# Reading a Helical Face: A Nanobody against an AbiU2-like HEPN Protein

## The site and the starting contacts

Let's begin with the chemical problem. Our target is the HEPN AbiU2-like domain-containing protein from Alteromonadales, and the chain we use may be only one domain of it. The site is mostly helical, and it is mixed. Greasy residues such as Leu23, Phe24, Ile82 and Leu132 lie among acids, namely Glu81, Glu125, Asp140 and Asp160, and bases, namely Arg27, Lys147 and Lys167. A binder has to cover the grease without leaving charges badly matched.

Target sequence: MNHNTMTLIGIQQIILDECLRALFYTRKYQTLDKTDFNKTCNACFTKTLIIQWCQIFGSRKEQVHWSKLQLPTGYPKFGQEIILSSNGLSAAEWKSYHNKMTTIRNKFFAHFDLDQLRGNIPCFEPALSVLLAYRQYLIDIIEHSNKQGQMVNRNFFDNDVLIEKIKEELAW

Our binder is a nanobody, numbered sequentially along the chain shown.

Starting nanobody: QVQLVESGGGLVQAEGSLRLSCLVSGDIFRYGLMGWYRQAPGKQREFVARILSPRITLYADSVRGRFTISKDNSKKTLYLQMGSLQPEDTAVYYCRLLGEDTYWGQGTQVTVSS

Modelled complex:
């Protein structure tokens, strides 16, 4: 695995972890009283979640999109087959979900508020499933590369360890 | 609410074969990544195989070419076909479902005699 690929994985790792954190933070703020402060925090975490998710899984034009990962022969390929297997959606359902996420992300760039999008925000369970599948895929290819004597960033926690750390951050 | 139940373990001679099964209760079977892990006496639990999609699988180097992971969505069952078994394959084998939560089965013993 070359240096550019390792750098891309490192950037994706940071984005995936921040996205995962934002997702769990939105779940926390969904359970709180609907004060202006709590609604504002939830809106910020929701925007962060959608923007960062789309950096990895949105448009193929994104500089750090999952499709930009170039691996040597013998490595498993991430793609739509794994995505559909991870989220339980048909190809048509996934296309519709993906379009909703990217459309909302594009509206954030046009300075629309989350209140203007109320009722159009999708359920985040498919987004979470794909995130965890890709994150596990990156862990697996890093482990394969390490067995061949190539070192990559060691701060890449297992999915369940990271989720537990995030839950501890919320002091719940 | 979600349970993973392994079966198919037992005592087998070296070079023999076994097929492990993992029955998943609940609706979660389609969601998340499934795989097999094993723990030999006195050792840490180690990765054996993971199925990323019906056609895309990962194996530990020690079992590549000898073991085959598969799943049957209609039966909600994950399989591990083990061939050319060796004494070093002796372990408790665990099914794992990787999602938001991590789900483990209780394990099934595989013992390979020389």
């Amino acid at each position: 695995m070359n240096h550019n690929t390792m750098t891309l994985i490192g950037i994706q790792q940071i984005i995936l972890d921040e996205c995962l954190r934002a997702l769990f933070y939105t779940r926390k703020y969904q359970t709180l009283d609907k004060t202006d402060f709590n609604k504002t925090c939830n809106a910020c975490f929701t925007k962060t979640l959608i923007i960062q998710w789309c950096q990895i899984f949105g448009s193929r034009k994104e500089q750090v999109h999952w499709s930009k990962l170039q691996l040597p022969t013998g490595y498993p390929k991430f793609g739509q087959e794994i995505i559909l297997s991870s989220n339980g959606l048909s190809a048509a359902e996934w296309k519709s979900y993906h379009n909703k996420m990217t459309t909302i992300r594009n509206k954030f760039f046009a300075h629309f508020d989350l209140d203007q999008l109320r009722g159009n925000i999708p359920c985040f369970e498919p987004a979470l499933s794909v995130l965890l599948a890709y994150r596990q895929y990156l862990i697996d290819i890093i482990e394969h590369s390490n067995k061949q004597g190539q070192m990559v960033n060691r701060n890449f926690f297992d999915n369940d360890v990271l989720i537990e750390k995030i839950k501890e951050e919320l002091a719940w | 609410q979600v349970q993973l139940v392994e079966s198919g373990g037992g005592l087998v001679q070296a070079e023999g074969s076994l097929r492990l099964s993992c029955l998943v209760s609940g609706d979660i079977f389609r969601y998340g990544l499934m795989g097999w892990y094993r723990q030999a006496p006195g050792k840490q639990r180690e990765f054996v195989a993971r199925i990323l999609s019906p056609r895309i699988t990962l194996y530990a180097d020690s079992v590549r070419g000898r073991f085959t992971i598969s799943k049957d969505n209609s039966k909600k069952t994950l399989y591990l076909q083990m061939g050319s078994l060796q004494p070093e394959d002796t372990a408790v084998y665990y099914c794992r479902l990787l999602g938001e939560d991590t789900y483990w089965g209780q394990g099934t013993q595989v013992t390979v005699s020389s």

Every structure and every binding outcome here is computed; plausible as they are, none has been measured.

In the starting model, binder Tyr31 and Leu33 in CDR1 cover target Asn87, Gly88, Ala133 and Gln136. In CDR2, Arg50 forms a salt bridge with target Asp140, Ser53 hydrogen-bonds to Glu81, and Leu52 and Ile56 rest against Ile82. In CDR3, Arg96 pairs with Asp160, while Glu100 pairs with Arg27 but also sits near the like-charged Glu125. This is our first current lead. Each step changes the current lead, and a change is kept only if the prediction improves.

## The Ile82 edge and the middle of the paratope

The first step puts tyrosine in place of Arg55 and leucine in place of Ile56, both in CDR2. Predicted binding is weaker, so the current lead stays. Before the changes, Arg55 only grazes target Glu81, while Ile56 packs against Ile82. Afterwards the model no longer places the binder reliably, so we cannot read new contacts. Leucine is as greasy as isoleucine, so lost polarity or lost grease cannot be the complaint at 56; shape may matter, but the pair is not separated.

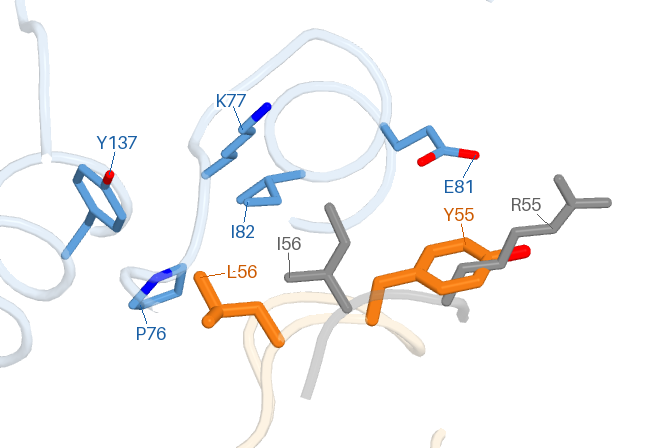
Leucine in place of Ile56 and tyrosine in place of Arg55, with target Pro76, Lys77, Glu81, Ile82 and Tyr137; the old side chains are gray, the new ones orange and the target's residues blue. Each close-up shows one of several predicted models, with close polar atoms joined by dashes; the text counts only contacts that most of the models share.

Next come glutamine in place of Gly32, leucine in place of Gly99 and lysine in place of Thr102. Computed binding goes down by a large margin, and nothing is carried forward. The two glycines make only light contact, Gly32 with target Ser85 and Ser86, Gly99 with Leu132. Thr102 packs against Asp160. The new complex has no dependable placement. Added bulk at the glycines may be hard to fit; lysine's charge, at least, ought to suit Asp160.

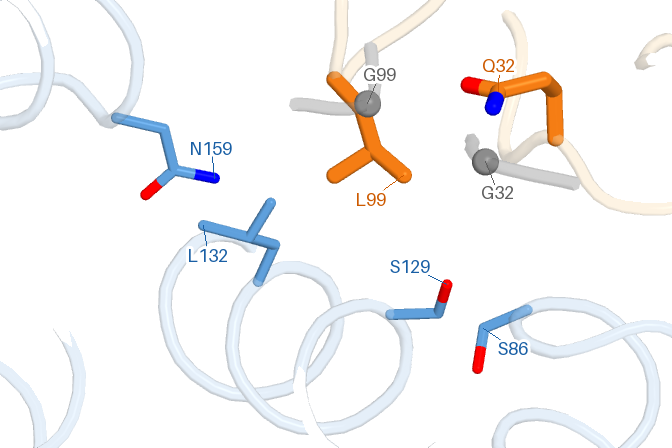
Leucine in place of Gly99 and glutamine in place of Gly32, laid onto the earlier design's pose, with target Ser86, Ser129, Leu132 and Asn159.

Now glycine in place of Arg30, leucine in place of Pro54 and arginine in place of Leu98. The modelled interface deteriorates badly, and the current lead stands. Arg30 lightly touches target Ser85 and Gly88, Pro54 brushes Glu81, and Leu98 packs on Gln136. No trustworthy arrangement replaces these contacts. One possible reason is the charge that arginine brings to position 98, where a greasy side chain had been, though three changes arrive together.

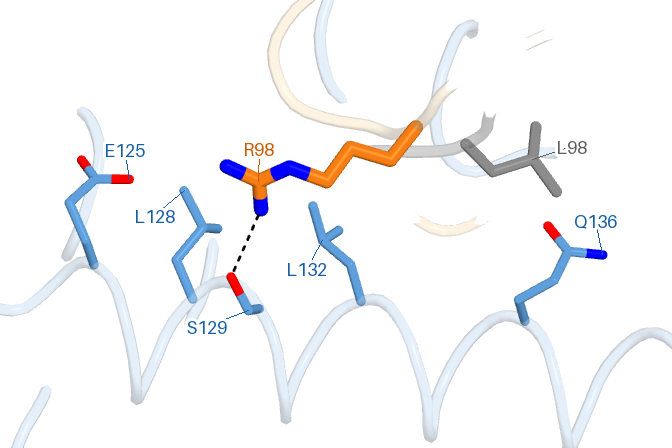
Arginine in place of Leu98, with target Glu125, Leu128, Ser129, Leu132 and Gln136.

The following step combines phenylalanine in place of Leu33, asparagine in place of Ser53 and glutamate in place of Pro54. This triple is far inferior by the score, so we discard it. Leu33 had been packing on target Ala133 and Gln136, and Ser53 had been hydrogen-bonded to Glu81. With the changes, the model cannot settle the complex. Glutamate at 54 would put a negative charge near the negative Glu81, which may contribute, but the other two changes could matter as much.

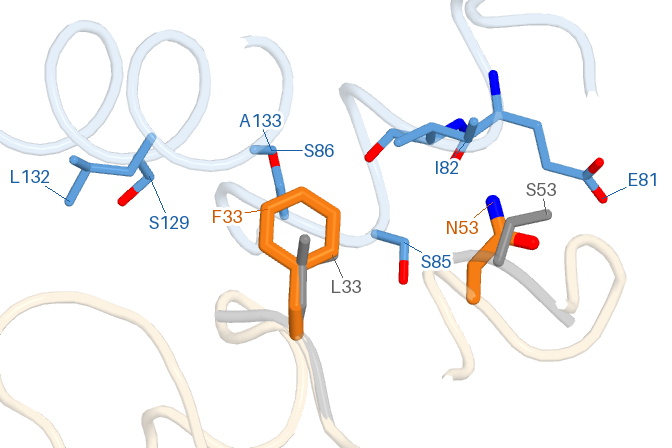
Asparagine in place of Ser53 and phenylalanine in place of Leu33, laid onto the earlier design's pose, with target Glu81, Ile82, Ser85, Ser86, Ser129, Leu132 and Ala133.

## The Asn87 corner and the Asp140 salt bridge

We turn to histidine in place of Tyr31 together with phenylalanine in place of Leu98. This pair is predicted to diminish binding severely, and the current lead is unchanged. Tyr31 packs against target Asn87 and Gly88 at one corner, while Leu98 packs on Gln136. Neither new side chain can be assigned contacts with any assurance. Phenylalanine is still greasy, so loss of grease does not explain position 98; its larger ring may fit less well.

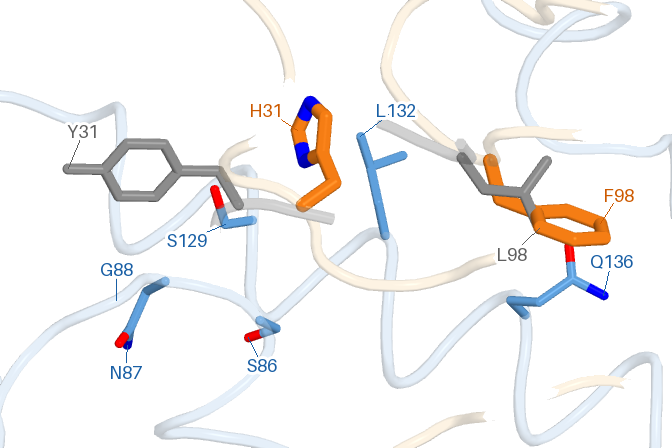
Histidine in place of Tyr31 and phenylalanine in place of Leu98, with target Ser86, Asn87, Gly88, Ser129, Leu132 and Gln136.

The same corner returns with phenylalanine in place of Tyr31, now alongside serine in place of Arg50. Predicted binding is much weaker, and again we keep what we had. Arg50 packs on target Gln136 and forms the salt bridge with Asp140; Tyr31 covers Asn87 and Gly88. The altered complex has no reliable geometry. The likeliest reason is that serine carries no positive charge to offer Asp140, though the lost tyrosine hydroxyl cannot be ruled out.

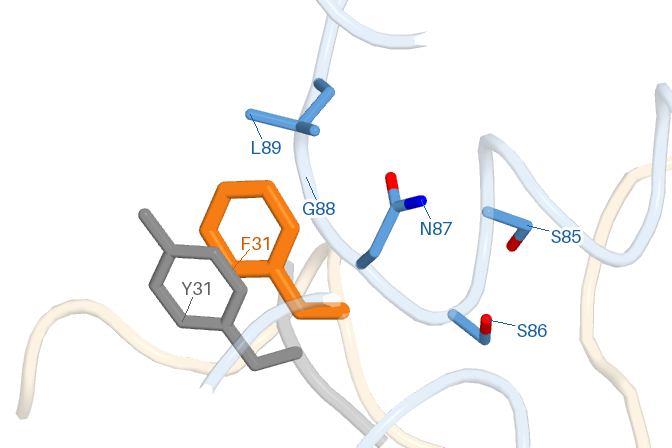
Phenylalanine in place of Tyr31, laid onto the earlier design's pose, with target Ser85, Ser86, Asn87, Gly88 and Leu89.

Consider isoleucine in place of Arg30 and aspartate in place of Thr102. Computed binding falls steeply, so neither change is retained. Arg30 makes only slight contact with target Ser85 and Gly88, whereas Thr102 packs on Asp160. The prediction gives no firm position for the changed binder. Aspartate would bring a second negative charge close to Asp160, so repulsion is a reasonable inference, with the share due to position 30 unknown.

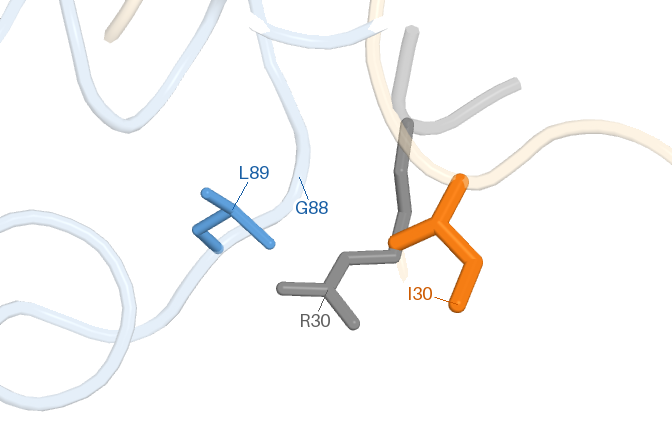
Isoleucine in place of Arg30, laid onto the earlier design's pose, with target Gly88 and Leu89.

Here is a larger ring near the centre: tryptophan in place of Leu33, with asparagine in place of Arg50. The modelled interface is very much worse, and the current lead survives. We lose sight of both the Leu33 packing on target Ala133 and Gln136 and the Arg50 salt bridge with Asp140, because the new complex is not confidently placed. Asparagine is neutral, so it cannot restore that charge pair; tryptophan's bulk may add to the trouble.

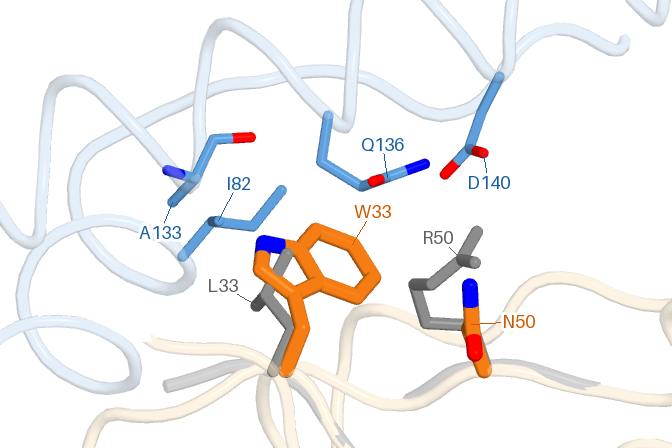
Tryptophan in place of Leu33 and asparagine in place of Arg50, laid onto the earlier design's pose, with target Ile82, Ala133, Gln136 and Asp140.

## Along CDR2, from Glu81 to Asp140

This step has three CDR2 changes: asparagine in place of Ser53, leucine in place of Pro54 and arginine in place of Leu58. By the score the result is greatly inferior, and it goes no further. Ser53 hydrogen-bonds to target Glu81, Pro54 barely meets that same residue, and Leu58 packs on Pro76 and Asp140. The model offers no secure contacts for the replacements. Arginine's charge should suit Asp140, so simple charge matching does not explain this loss.

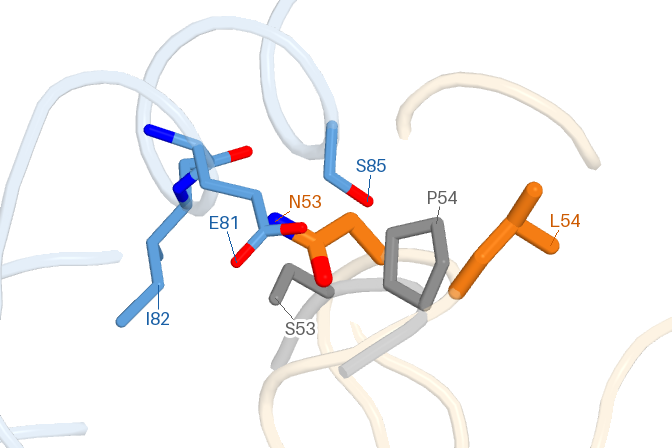
Asparagine in place of Ser53 and leucine in place of Pro54, laid onto the earlier design's pose, with target Glu81, Ile82 and Ser85.

Then we try aspartate in place of Arg30 and serine in place of Leu52. Predicted binding drops heavily, and the current lead remains. Leu52 had packed on target Ile82, while Arg30 had little more than a glancing contact with Ser85 and Gly88. What follows is an unsettled complex without readable contacts. Serine is small and polar, so it probably covers greasy Ile82 poorly; the charge reversal at 30 is a second suspect.

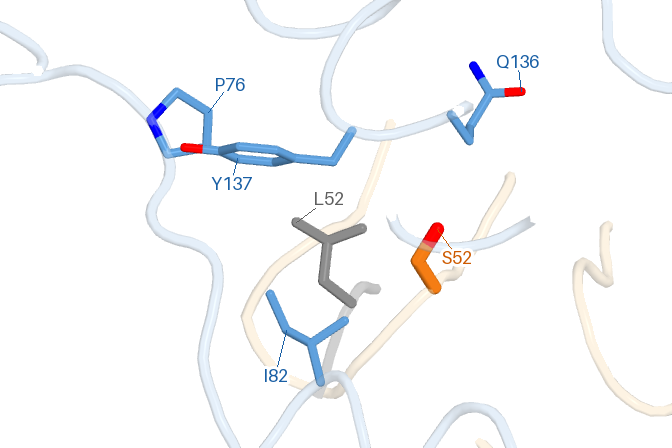
Serine in place of Leu52, with target Pro76, Ile82, Gln136 and Tyr137.

Two more CDR2 changes follow: proline in place of Ile56 and isoleucine in place of Leu58. They are predicted to diminish binding strongly, so both are dropped. Ile56 rests on target Ile82, and Leu58 on Pro76 and Asp140. The new arrangement is too uncertain to interpret. Both replacements are nonpolar, so lost grease is an unlikely cause; proline's rigidity may disturb the loop, but the two changes are not tested apart.

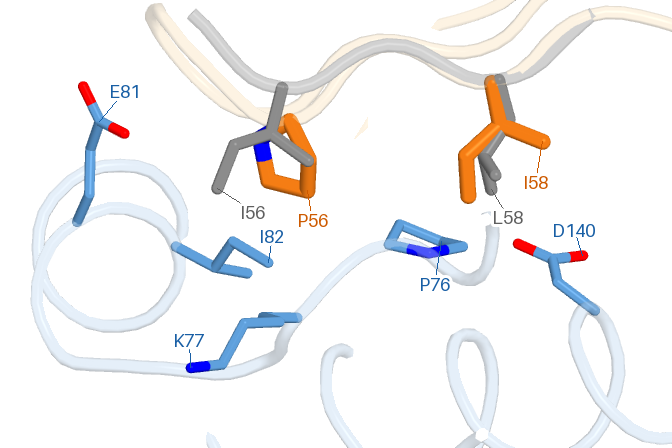
Proline in place of Ile56 and isoleucine in place of Leu58, laid onto the earlier design's pose, with target Pro76, Lys77, Glu81, Ile82 and Asp140.

## The charged end of CDR3

At the CDR3 end, we place lysine in place of Arg96 and glutamate in place of Asp101. Computed binding goes up by a large margin, and this design becomes the current lead. Arg96 had a salt bridge with target Asp160, whereas Lys96 has no steady contact. Asp101 had only grazed Lys167; Glu101 now forms a salt bridge with it. Glutamate's longer side chain may reach the lysine better. That fits the gain, but the two changes come as a pair.

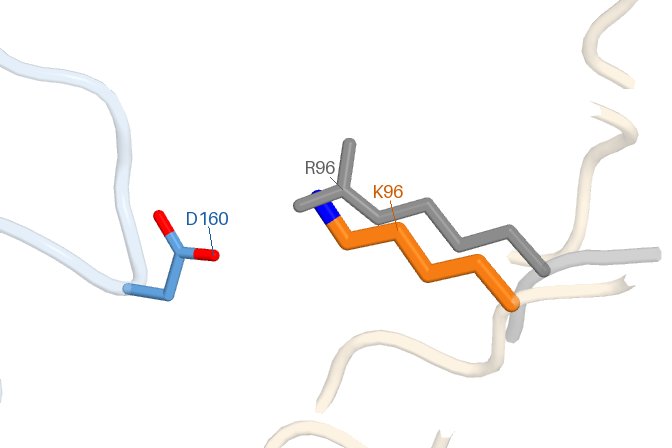
Lysine in place of Arg96, with target Asp160.

On this new lead, asparagine replaces Arg50 and glutamine replaces Leu98. Predicted binding is far weaker, and the lead with Lys96 and Glu101 stays. This time we can see the contacts. Arg50 had packed on target Gln136 and Asp140 and paired with Asp140; Asn50 keeps a hydrogen bond and packing to Asp140 but loses the rest. Gln98 actually gains, packing on Asn159 and hydrogen-bonding to the backbone of Asp160. Losing the full charge pair is the plausible cost.

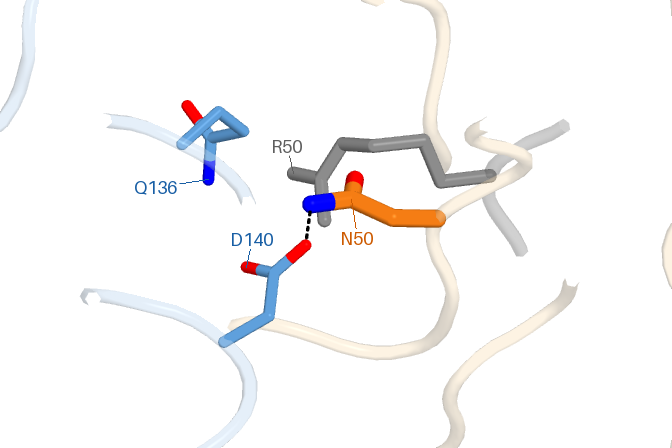
Asparagine in place of Arg50, with target Gln136 and Asp140.

We return to the centre with valine in place of Leu33, glutamine in place of Ser53 and threonine in place of Ile56. The modelled interface deteriorates sharply, and the changes are abandoned. Leu33 packs on target Ala133 and Gln136, Ser53 hydrogen-bonds to Glu81, and Ile56 packs on Glu81 and Ile82. Nothing dependable can be read from the changed complex. Valine is smaller than leucine and may fill the centre less well, but it has two companions here.

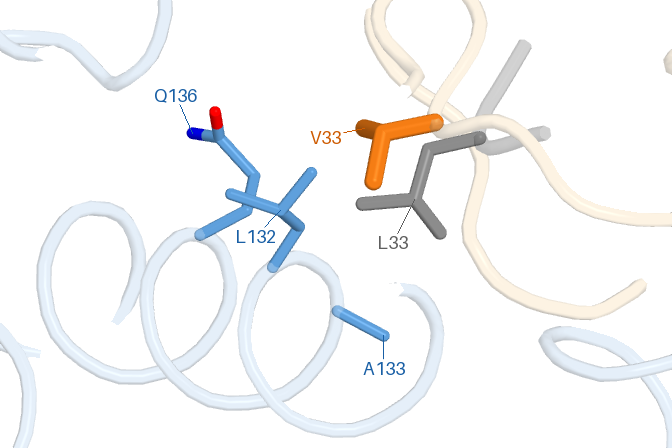
Valine in place of Leu33, with target Leu132, Ala133 and Gln136.

## The Phe24 patch, the Glu81 edge and the loops between

Now alanine in place of Ile56, arginine in place of Lys96 and tryptophan in place of Glu100. The trio is predicted to boost binding, and it becomes the current lead. Ala56 still packs on target Ile82, and Arg96 recovers the salt bridge with Asp160. Glu100 had paired with Arg27 but sat near Glu125. Trp100 gives up that salt bridge, yet packs on Leu23, Phe24, Arg27, Glu125 and Leu128, hydrogen-bonds to Glu125, and makes a backbone hydrogen bond to Lys167. A broad aromatic suits this patch, and the like charge is gone; still, the credit is shared.

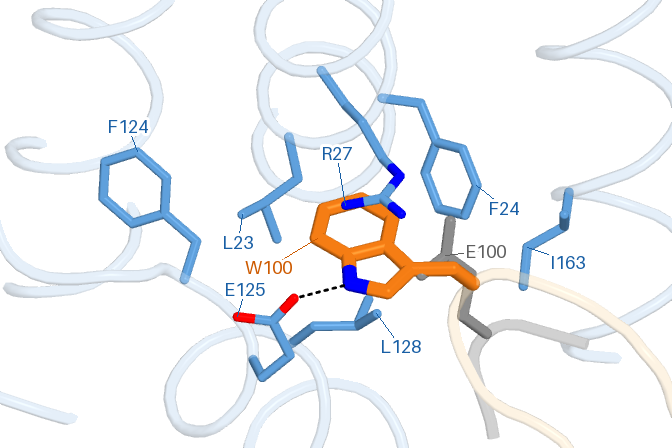
Tryptophan in place of Glu100, with target Leu23, Phe24, Arg27, Phe124, Glu125, Leu128 and Ile163.

To that lead we add threonine in place of Arg55 and serine in place of Gly99. The pair is superior by the score, and both changes are carried forward. Arg55 had a salt bridge with target Glu81; Thr55 swaps it for a hydrogen bond and keeps the packing. Ser99 touches Phe24, Leu128, Leu132 and Ile163 as lightly as the glycine did. Nearby, Leu98 now packs on Leu132. These modest shifts do not clearly explain the gain, though a small serine is evidently tolerated.

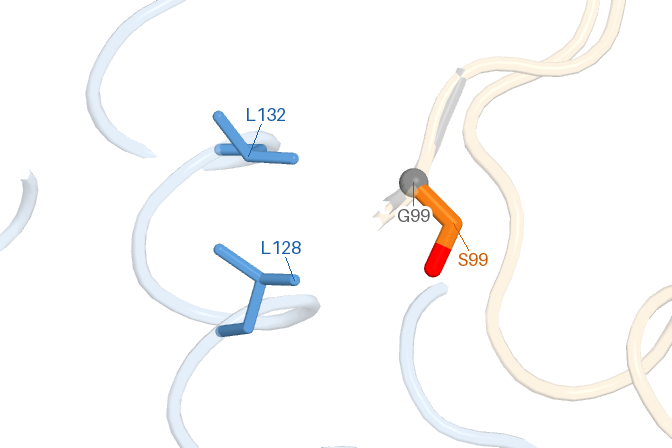
Serine in place of Gly99, with target Leu128 and Leu132.

Tyrosine in place of Leu52 and arginine in place of Ser53 come next. Computed binding goes down, and the current lead holds. Leu52 had packed on target Ile82, Ala133, Gln136 and Tyr137; Tyr52 keeps only Ile82 and Tyr137, but adds a hydrogen bond to Asp140. Arg53 gains a salt bridge with Glu81, while Thr55 and Pro54 lose their contacts there. The new polar contacts may not repay the lost packing and the crowding around Glu81.

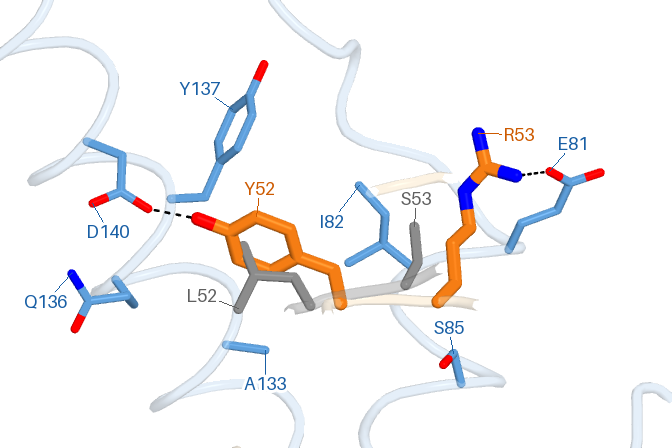
Tyrosine in place of Leu52 and arginine in place of Ser53, with target Glu81, Ile82, Ser85, Ala133, Gln136, Tyr137 and Asp140.

Arginine in place of Ser53 appears again, now with valine in place of Ala56. Predicted binding is much weaker, and the current lead is kept. Arg53 once more forms a salt bridge with target Glu81, and Val56 packs on Ile82 just as Ala56 did. Elsewhere, Leu52 loses its packing on Ile82, and Pro54 its packing on Glu81. Those losses point the right way, but they seem small beside so large a drop.

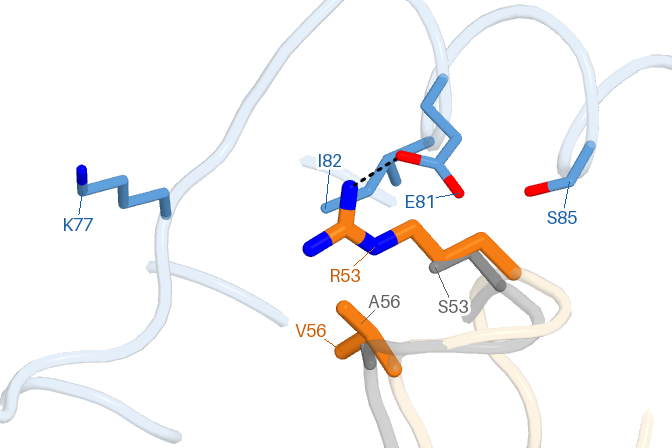
Arginine in place of Ser53 and valine in place of Ala56, with target Lys77, Glu81, Ile82 and Ser85.

## The whole interface and what it asks for

The best design overall is therefore the one with Thr55, Ala56, Ser99, Trp100 and Glu101, and with the original Arg96 back in place. It is predicted to bind far better than the starting nanobody.

Final nanobody: QVQLVESGGGLVQAEGSLRLSCLVSGDIFRYGLMGWYRQAPGKQREFVARILSPTATLYADSVRGRFTISKDNSKKTLYLQMGSLQPEDTAVYYCRLLSWETYWGQGTQVTVSS

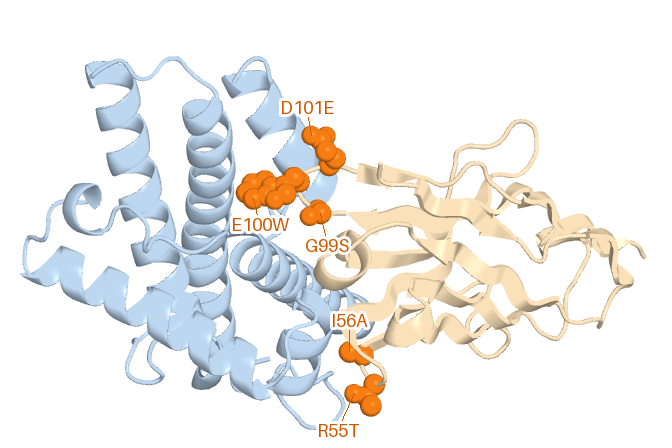
The whole final complex, with the target pale blue, the binder pale orange and the side chains that differ from the start shown as orange spheres.

So what does this target want from a binder? The predictions favor a greasy core with charges matched around it. At 33, 52 and 98, leucine is the best choice seen; larger, smaller and polar replacements all come with losses, though always beside other changes. At 100, a broad aromatic such as tryptophan suits the patch around Phe24 and Leu128 better than an acid near Glu125 appears to.

Around that core, the predictions favor arginine at 50 facing Asp140. Serine and asparagine there accompany large losses, even when asparagine keeps a hydrogen bond. Glutamate at 101 answers Lys167. Arginine at 96 answers Asp160, although one improved design has lysine there without a steady contact, so that need is less certain.

Along the Glu81 edge, small side chains do well: serine at 53, threonine at 55 and alanine at 56. An extra salt bridge from arginine at 53 does not rescue either design that has it. Tyrosine remains the choice at 31, and serine is accepted at 99, where leucine appears only in a losing combination. What the predictions advise against is bulk in the tight places, an acid beside Glu81 or Asp160, and trading greasy cover for one more polar contact. Most changes were tried in company, so treat each of these as a lead to test singly.